# Fitting a nanobody to a ferredoxin domain

The surface this nanobody covers is formed by two helices and their neighboring loops on a bacterial (2Fe-2S) ferredoxin domain-containing protein. Every structure and every effect on binding described here is computed, not measured.

The target sequence: MAPPLKAIGAEWQGAVLVCGKCTKKVGGGFGKKARTPLAKLLRKLLGLKKGRKAPLGIVETRCLGLCPKNAVAMIDARRPDQWLVVPKGADVAELAARIARVP

The starting nanobody: QVQLQESGGGLVQPGGSLRLSCAASGSISAVYEAGWYRQAPGKQREQVATINIAGITDYADSVKGRFTISRDNAKNTVYLQMNSLKPEDTAVYYCNAKVVTKDYDFYDSWGQGTQVTVSS

Predicted complex (target, then binder):
């Protein structure tokens, strides 16, 4: 018999999924010298810490099944029907502001 | 290089209001966190209010309900609306902004301060 599920509380109001395979293929891809992973830079700009107490989760995933050239696939799970392809070197401050405005 | 300019301080009676402004200039991509801090004579600088890029605010207990921090991203400007002012609010108020430039340099910048005096 399978053990019962245990629920652990968290404070996430949403999640942002960033393709880890894409990130590796572009060598980080963002920030100064294009070496900073997208997830790391977004977390800094949004003032987010890792863990379940943050208001928004940013998660680096395995391959999402979309493998863009010179770009990183990401999903804002609050709008999961609209995937984003973020080109290497894109303006991550503008992307962070867009993420911050999603209801 | 990023420079901050505070304005809006002055002398006001108890119960009065002031609005502080802090304008950031330079090659700025974003102000991703900003805040107001104050220092009275003989005391340590203390946080008054902060706001991040998502609009999440944090206030010192002594100012909750009386002060409101806001931002105008198009002008790279942060405001502090101070209502119901008390003599204990008398201090030099400093703006702090955490800024990312278009070249992805990160700065933690401070203004020179603006005096707020609450006295009858």

Residues are numbered sequentially along each chain, not by an antibody numbering scheme. Mutations are always in the binder, whose three binding loops are CDR1, CDR2 and CDR3. Each mutant is made from the current lead, the best design so far, and compared with it.

## CDR3 and the helix around target L45

In the starting design, CDR3's F106 lies against the target's L41, K44 and L45. What is the net predicted effect of F106R? A loss in binding, so the lead stays. The model finds no reliable placement for this mutant. Arginine probably suffers by bringing a positive charge close to two leucines and a lysine.

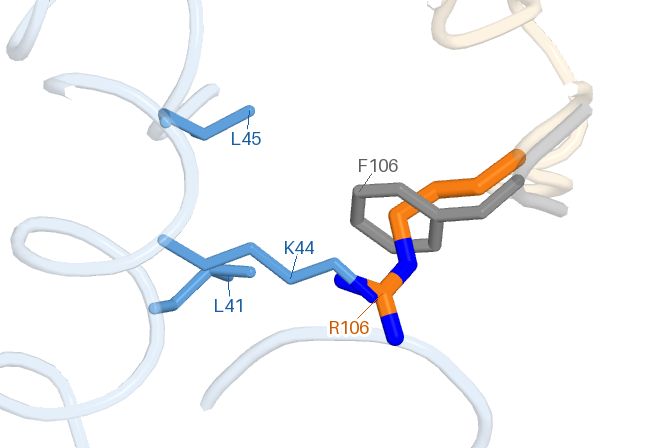
F106R, laid onto the earlier pose beside target L41, K44 and L45, with the old side chain gray, the new one orange and target residues blue. The close-ups each come from a single predicted structure, whose polar contacts are dashed; the text counts only contacts that most of the models share.

True or false: F106E, which puts an acid in place of that same ring, makes for a weaker predicted binder. True, and it is set aside. Again no dependable pose emerges. Glutamate could pair with the target's K44, but in this design that possibility apparently does not repay the lost hydrophobic contact.

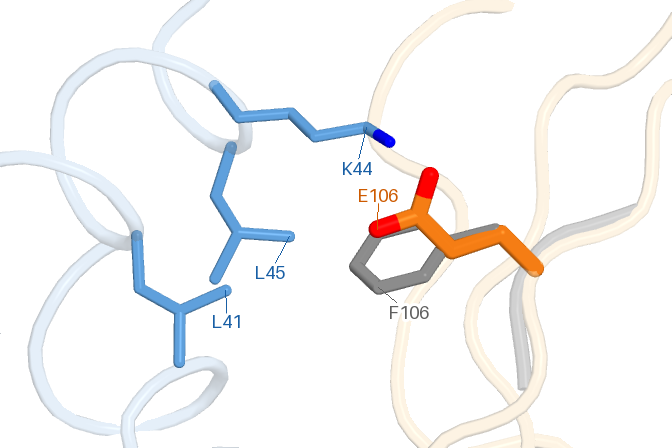
F106E, laid onto the earlier pose beside target L41, K44 and L45.

V100, also in CDR3, touches the target's L45. Should you expect V100M to boost binding? Yes, a large boost is predicted, and this mutant becomes the current lead. Methionine still meets L45, while the binder's F106 loses that contact and its Y104 loses both its contact with target L41 and a hydrogen bond to the V92 backbone. A longer, flexible side chain may fit the leucine better, though the contacts alone do not explain the gain.

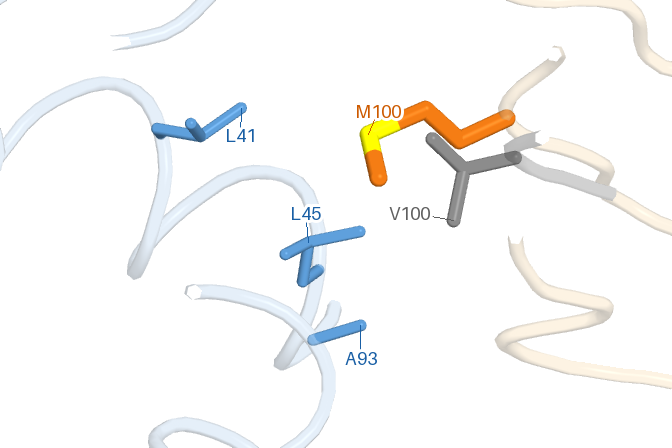
V100M with target L41, L45 and A93.

## The three loops across both helices

In CDR2, I53 rests on the target's A93, A96 and A97, and A54 on its A100 and R101. CDR3's D103 only grazes target K32. Does I53K/A54Y/D103W make the modelled association less stable? Yes, much less, and the lead is unchanged. No trustworthy pose is found. Lysine on an alanine patch or a bulky tyrosine in a tight space could be responsible, but the three mutations cannot be separated.

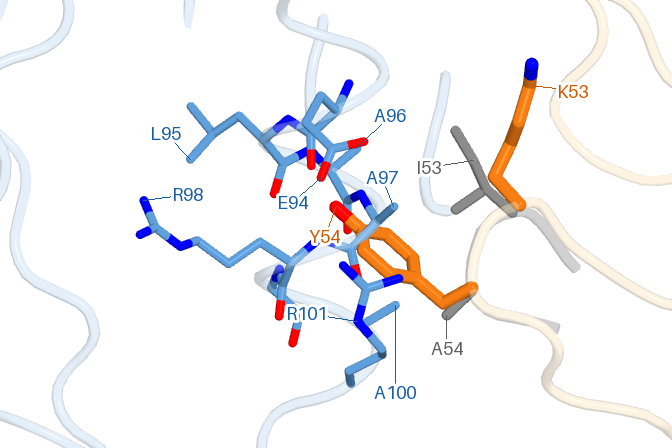
I53K and A54Y, laid onto the earlier pose along target residues E94 to R101.

CDR1's Y32 leans on the target's K44 and L45. Should you worry that Y32W might wreck binding? Yes, binding is predicted to worsen sharply, and the mutant is dropped. Its position on the target becomes uncertain. Tryptophan is still aromatic, so its wider ring may simply not fit where tyrosine does.

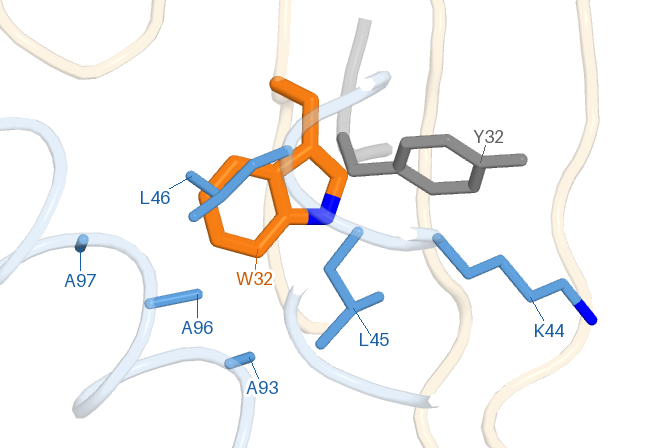
Y32W with target K44, L45, L46, A93, A96 and A97.

I53R/D103L/D105V replaces the isoleucine on the target's alanines, the aspartate that grazes target K32, and D105, which forms a salt bridge with that lysine. Would it hurt how the binder sticks? Yes, it is predicted to hurt badly, so the lead stands. The model cannot settle on a pose. Putting a charge on a nonpolar patch and removing a salt bridge are both plausible causes.

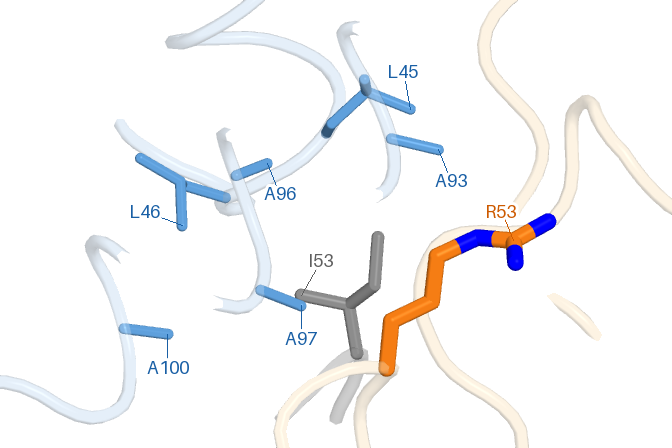
I53R, laid onto the earlier pose near target L45, L46, A93, A96, A97 and A100.

The binder's A54 sits by target A100 and R101, its Y104 against G31 and K32, and its F106 against L41 and K44. What is the net predicted effect of A54D/Y104L/F106L? A large loss in binding, and none of it is kept. No reliable complex results. Two leucines may cover too little of the surface the rings occupied, though the new aspartate could contribute too.

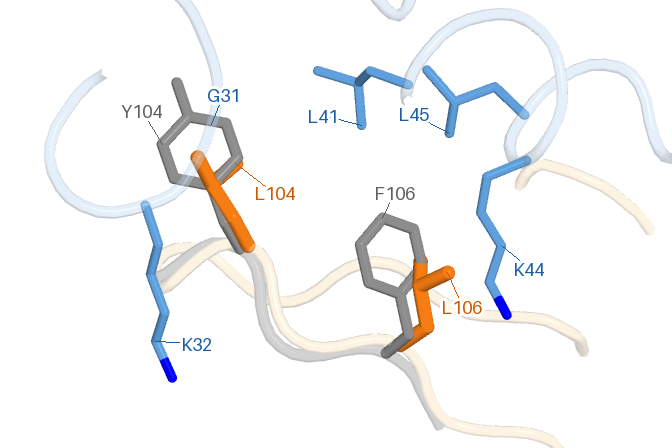
Y104L and F106L, laid onto the earlier pose with target G31, K32, L41, K44 and L45.

CDR1's A30 just brushes target A93, CDR2's I56 just brushes A100, and F106 still covers L41 and K44. True or false: A30L/I56G/F106W weakens predicted binding. False; it barely shifts, and the lead is retained. L30 reaches target L45 and A93, W106 adds L45, and G56 makes no lasting contact. The binder's M100 gains target A93, its I53 trades A93 and A97 for L46 and A100, and its A54 loses A100. These gains and losses may roughly cancel.

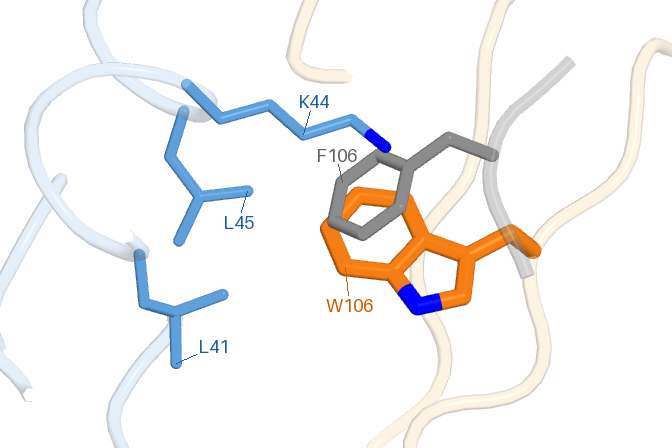
F106W with target L41, K44 and L45.

Return to the binder's Y32, lying on target K44 and L45. Should you expect Y32I to boost binding? No, a decline is predicted, so tyrosine stays. Isoleucine keeps L45 but loses K44, and the binder's I53 and F106 lose target A93 and L41 respectively. With both a larger and a smaller replacement faring worse, tyrosine seems about the right size and shape.

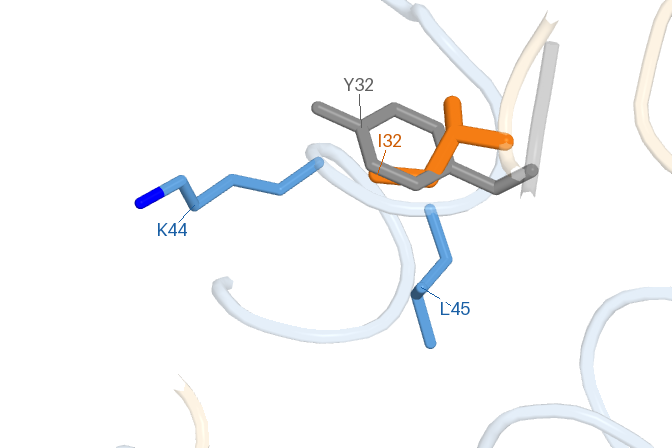
Y32I with target K44 and L45.

I53L/F106E alters the binder's contacts with both helices: I53 on target A93, A96 and A97, and F106 on L41 and K44. Does it make the modelled association less stable? No, it becomes more stable, and this is the new lead.

The pose shifts. L53 spans the two helices, touching target L45, L46, A96, A97 and A100, while E106 forms a salt bridge with K44. The binder's S29 gains a hydrogen bond to target D91, its A30 meets A93 and its I56 meets P55, though its A54 leaves A100. F106E alone did poorly in the starting design, so its value probably depends on the setting, which now includes L53, M100 and a different pose.

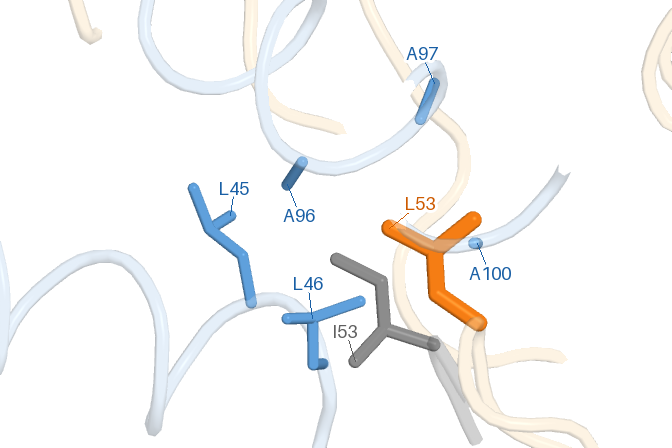
I53L, with the old binder laid onto the new pose, beside target L45, L46, A96, A97 and A100.

## The rim of the interface

CDR2's I56 now touches target P55, whereas CDR3's T101 and D108 make no consistent contact. Should you worry that I56L/T101S/D108N might wreck binding? Yes, it is predicted to become far worse, and the mutant is discarded. L56 loses P55, the binder's A30 and M100 lose target A93, and its L53 loses A97. A new hydrogen bond from binder N52 to the target's L46 backbone, and packing of binder E106 against K44, evidently do not compensate. Any of the three mutations could be at fault.

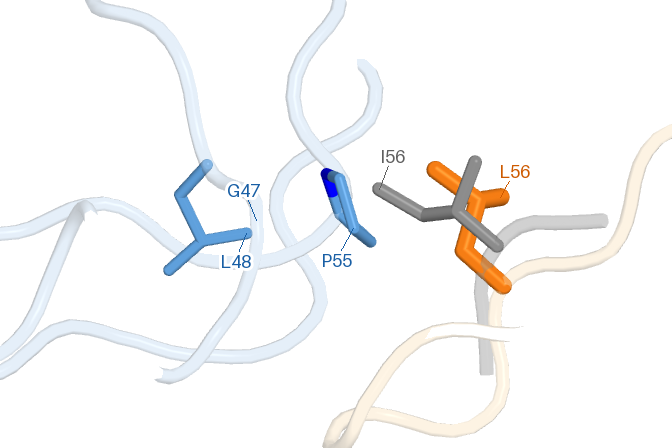
I56L with target G47, L48 and P55.

Neither CDR1's I28 nor CDR3's T101 holds a regular contact with the target. Would I28V/T101S hurt how the binder sticks? Yes, it is predicted to hurt a great deal, and the lead remains. The new side chains also stay clear of the target, yet the binder's S29 loses its hydrogen bond to D91, its A30 loses A93 and its L53 loses A97. The effect is presumably indirect, through loop shape.

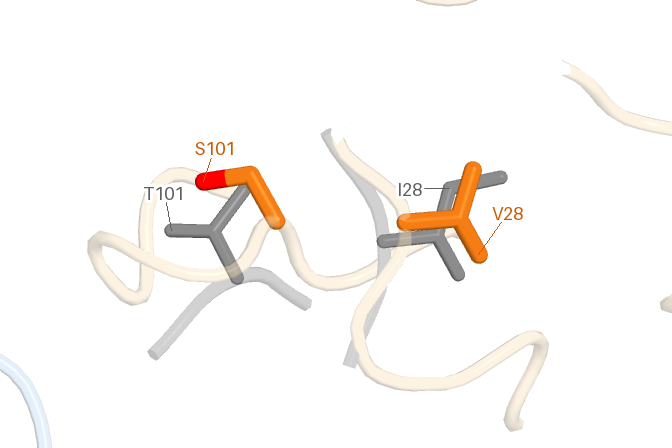
I28V and T101S, with the old binder laid onto the new pose and no target residue close enough to draw.

I28V/I56L pairs the mutation at I28, away from the target, with the one at I56, on target P55. What is the net predicted effect? Essentially none, and the lead is kept. V28 makes no lasting contact, and L56 holds on to P55. Since these two are tolerated together, suspicion for the previous two losses falls on their shared T101S, although it is not tested alone. Threonine's branched side chain may help brace CDR3.

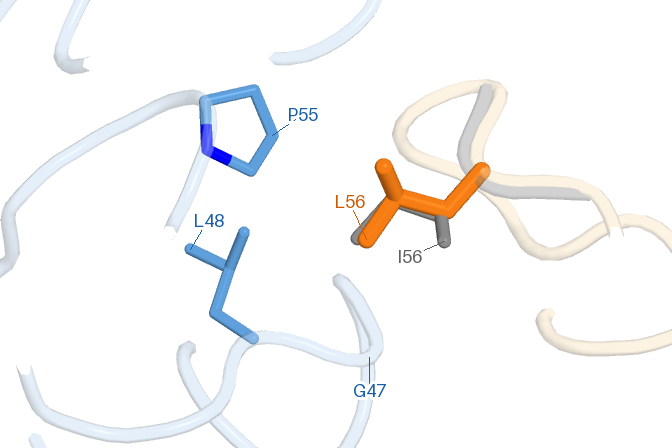
I56L, from the I28V/I56L mutant, with target G47, L48 and P55.

## The center and its supporting loops

The binder's S29 hydrogen-bonds to target D91 and touches A93, and its L53 spans the helices. Its Y104 nestles among target F30, G31, K32, L41, G89 and V92, hydrogen-bonding to the backbone of G89 and A90. True or false: S29Y/L53I/Y104G weakens predicted binding. True, by a wide margin, so it is not carried forward. No credible pose remains. Stripping Y104 to glycine removes an extensively engaged side chain, a likely cause, but the other mutations disturb contacts as well.

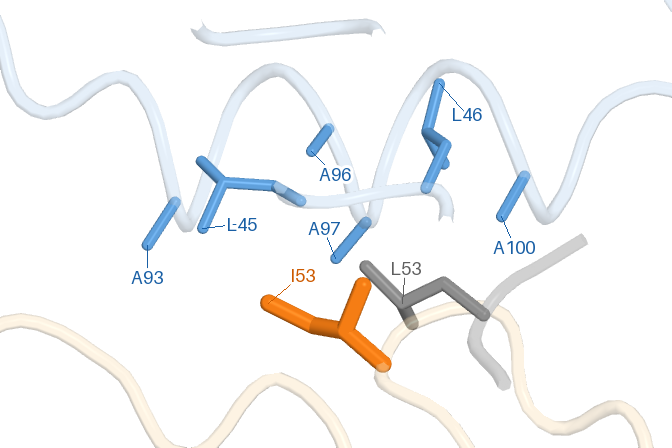
L53I with target L45, L46, A93, A96, A97 and A100.

The binder's E33, at the end of CDR1, and V99, in CDR3, have no persistent target contact, and its D103 only skims target K32. Should you expect E33F/V99S/D103Y to boost binding? Yes, a boost is predicted, and all three enter the current lead. F33 and S99 stay off the target, and Y103 still only skims K32. The one added contact is between binder N52 and target G47. That hardly explains the gain, and no single mutation can take the credit.

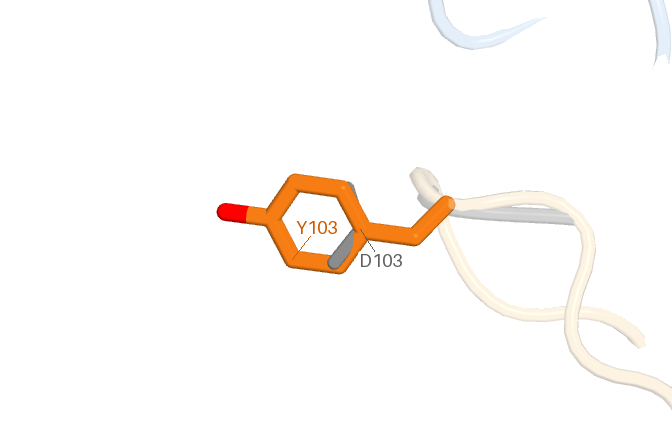
D103Y, with no target residue close enough to draw.

CDR2's L53 still touches target L45, L46, A96, A97 and A100. Does L53I on its own make the modelled association less stable? Yes, it does, and leucine stays. Isoleucine keeps only L46 and A97. The binder's N52 lets go of target G47 and hydrogen-bonds to the L46 backbone instead, while its A54 loses a backbone hydrogen bond with L46. The two side chains are isomers, so shape is the likely difference: leucine branches farther from the backbone and seems to reach better between the helices.

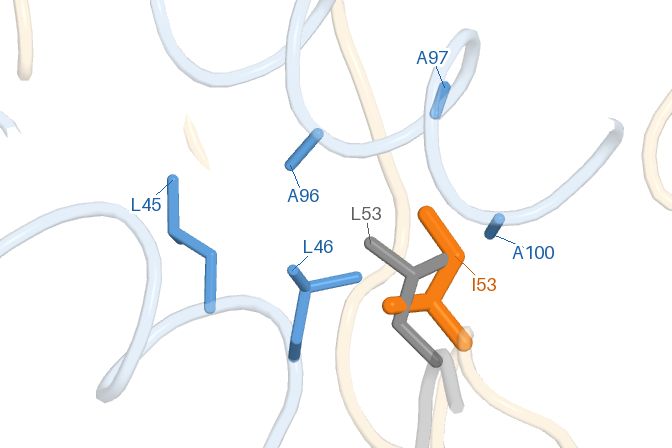
L53I with target L45, L46, A96, A97 and A100.

L53R puts a longer, charged side chain on that same patch of leucines and alanines. Should you worry that it might wreck binding? Yes, a steep fall is predicted, and the lead holds. Arginine keeps most of the contacts but loses target L45. The binder's S29 leaves target D91 and A93, and its M100 exchanges A93 for L41. A charge is probably costly on this nonpolar surface, which fits the earlier mutants carrying lysine or arginine here.

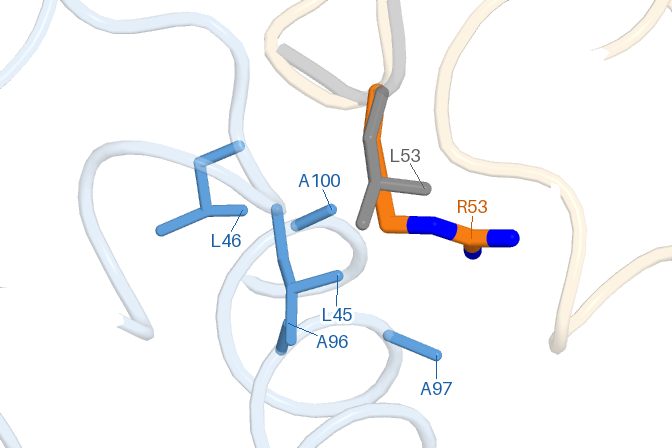
L53R with target L45, L46, A96, A97 and A100.

The binder's S29 hydrogen-bonds to target D91 and rests on A93, which its T101 touches only lightly. Would S29R/T101S hurt how the binder sticks? Yes, it is predicted to hurt severely, and it is not adopted. The model offers no dependable placement. Arginine might pair with D91 but may be too large for serine's place; with T101S already suspect, the blame cannot be assigned.

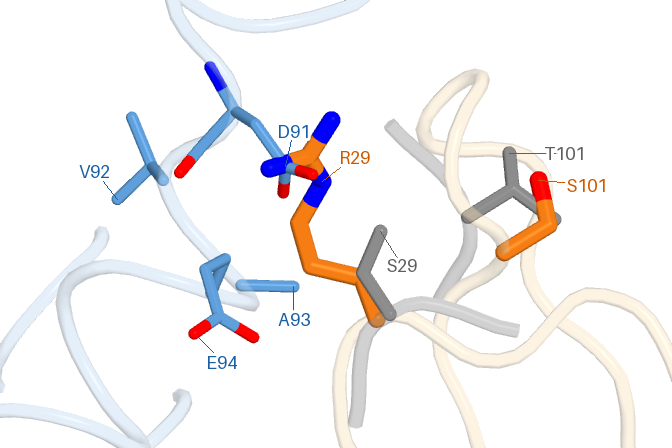
S29R and T101S, laid onto the earlier pose near target D91, V92, A93 and E94.

## What this surface asks of a binder

The best design carries E33F/I53L/V99S/V100M/D103Y/F106E. It is predicted to bind far better than the starting nanobody, and its interface is modelled with confidence.

Its sequence: QVQLQESGGGLVQPGGSLRLSCAASGSISAVYFAGWYRQAPGKQREQVATINLAGITDYADSVKGRFTISRDNAKNTVYLQMNSLKPEDTAVYYCNAKSMTKYYDEYDSWGQGTQVTVSS

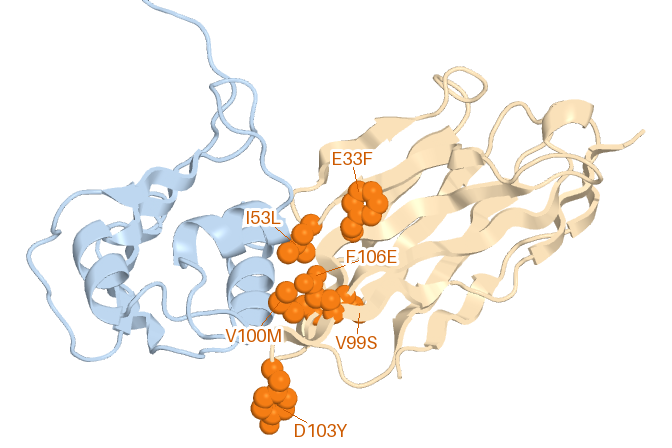
The whole final complex, with the target pale blue, the binder pale orange and side chains that differ from the start as orange spheres.

The predictions favor a well-shaped hydrophobic center: leucine at binder position 53 spanning both helices, methionine at 100 on target L45 and A93, and tyrosine at 32 on L45. Beside it, the binder's Y104 lies against the target's loops and hydrogen-bonds to their backbone, though it is never mutated alone.

Around that center, the favored design pairs binder D105 with target K32 and E106 with K44, the latter acid suiting only the later setting. A small polar S29 meets target D91, and binder N52 and A54 hydrogen-bond to the backbone of target G47 and L46. Position 56, on target P55, appears to accept isoleucine or leucine.

The predictions argue against positive charge or isoleucine at binder position 53, tryptophan or isoleucine at 32, and arginine at 106 in the starting design. They also favor keeping T101: it scarcely meets the target, yet every mutant with serine there fares far worse.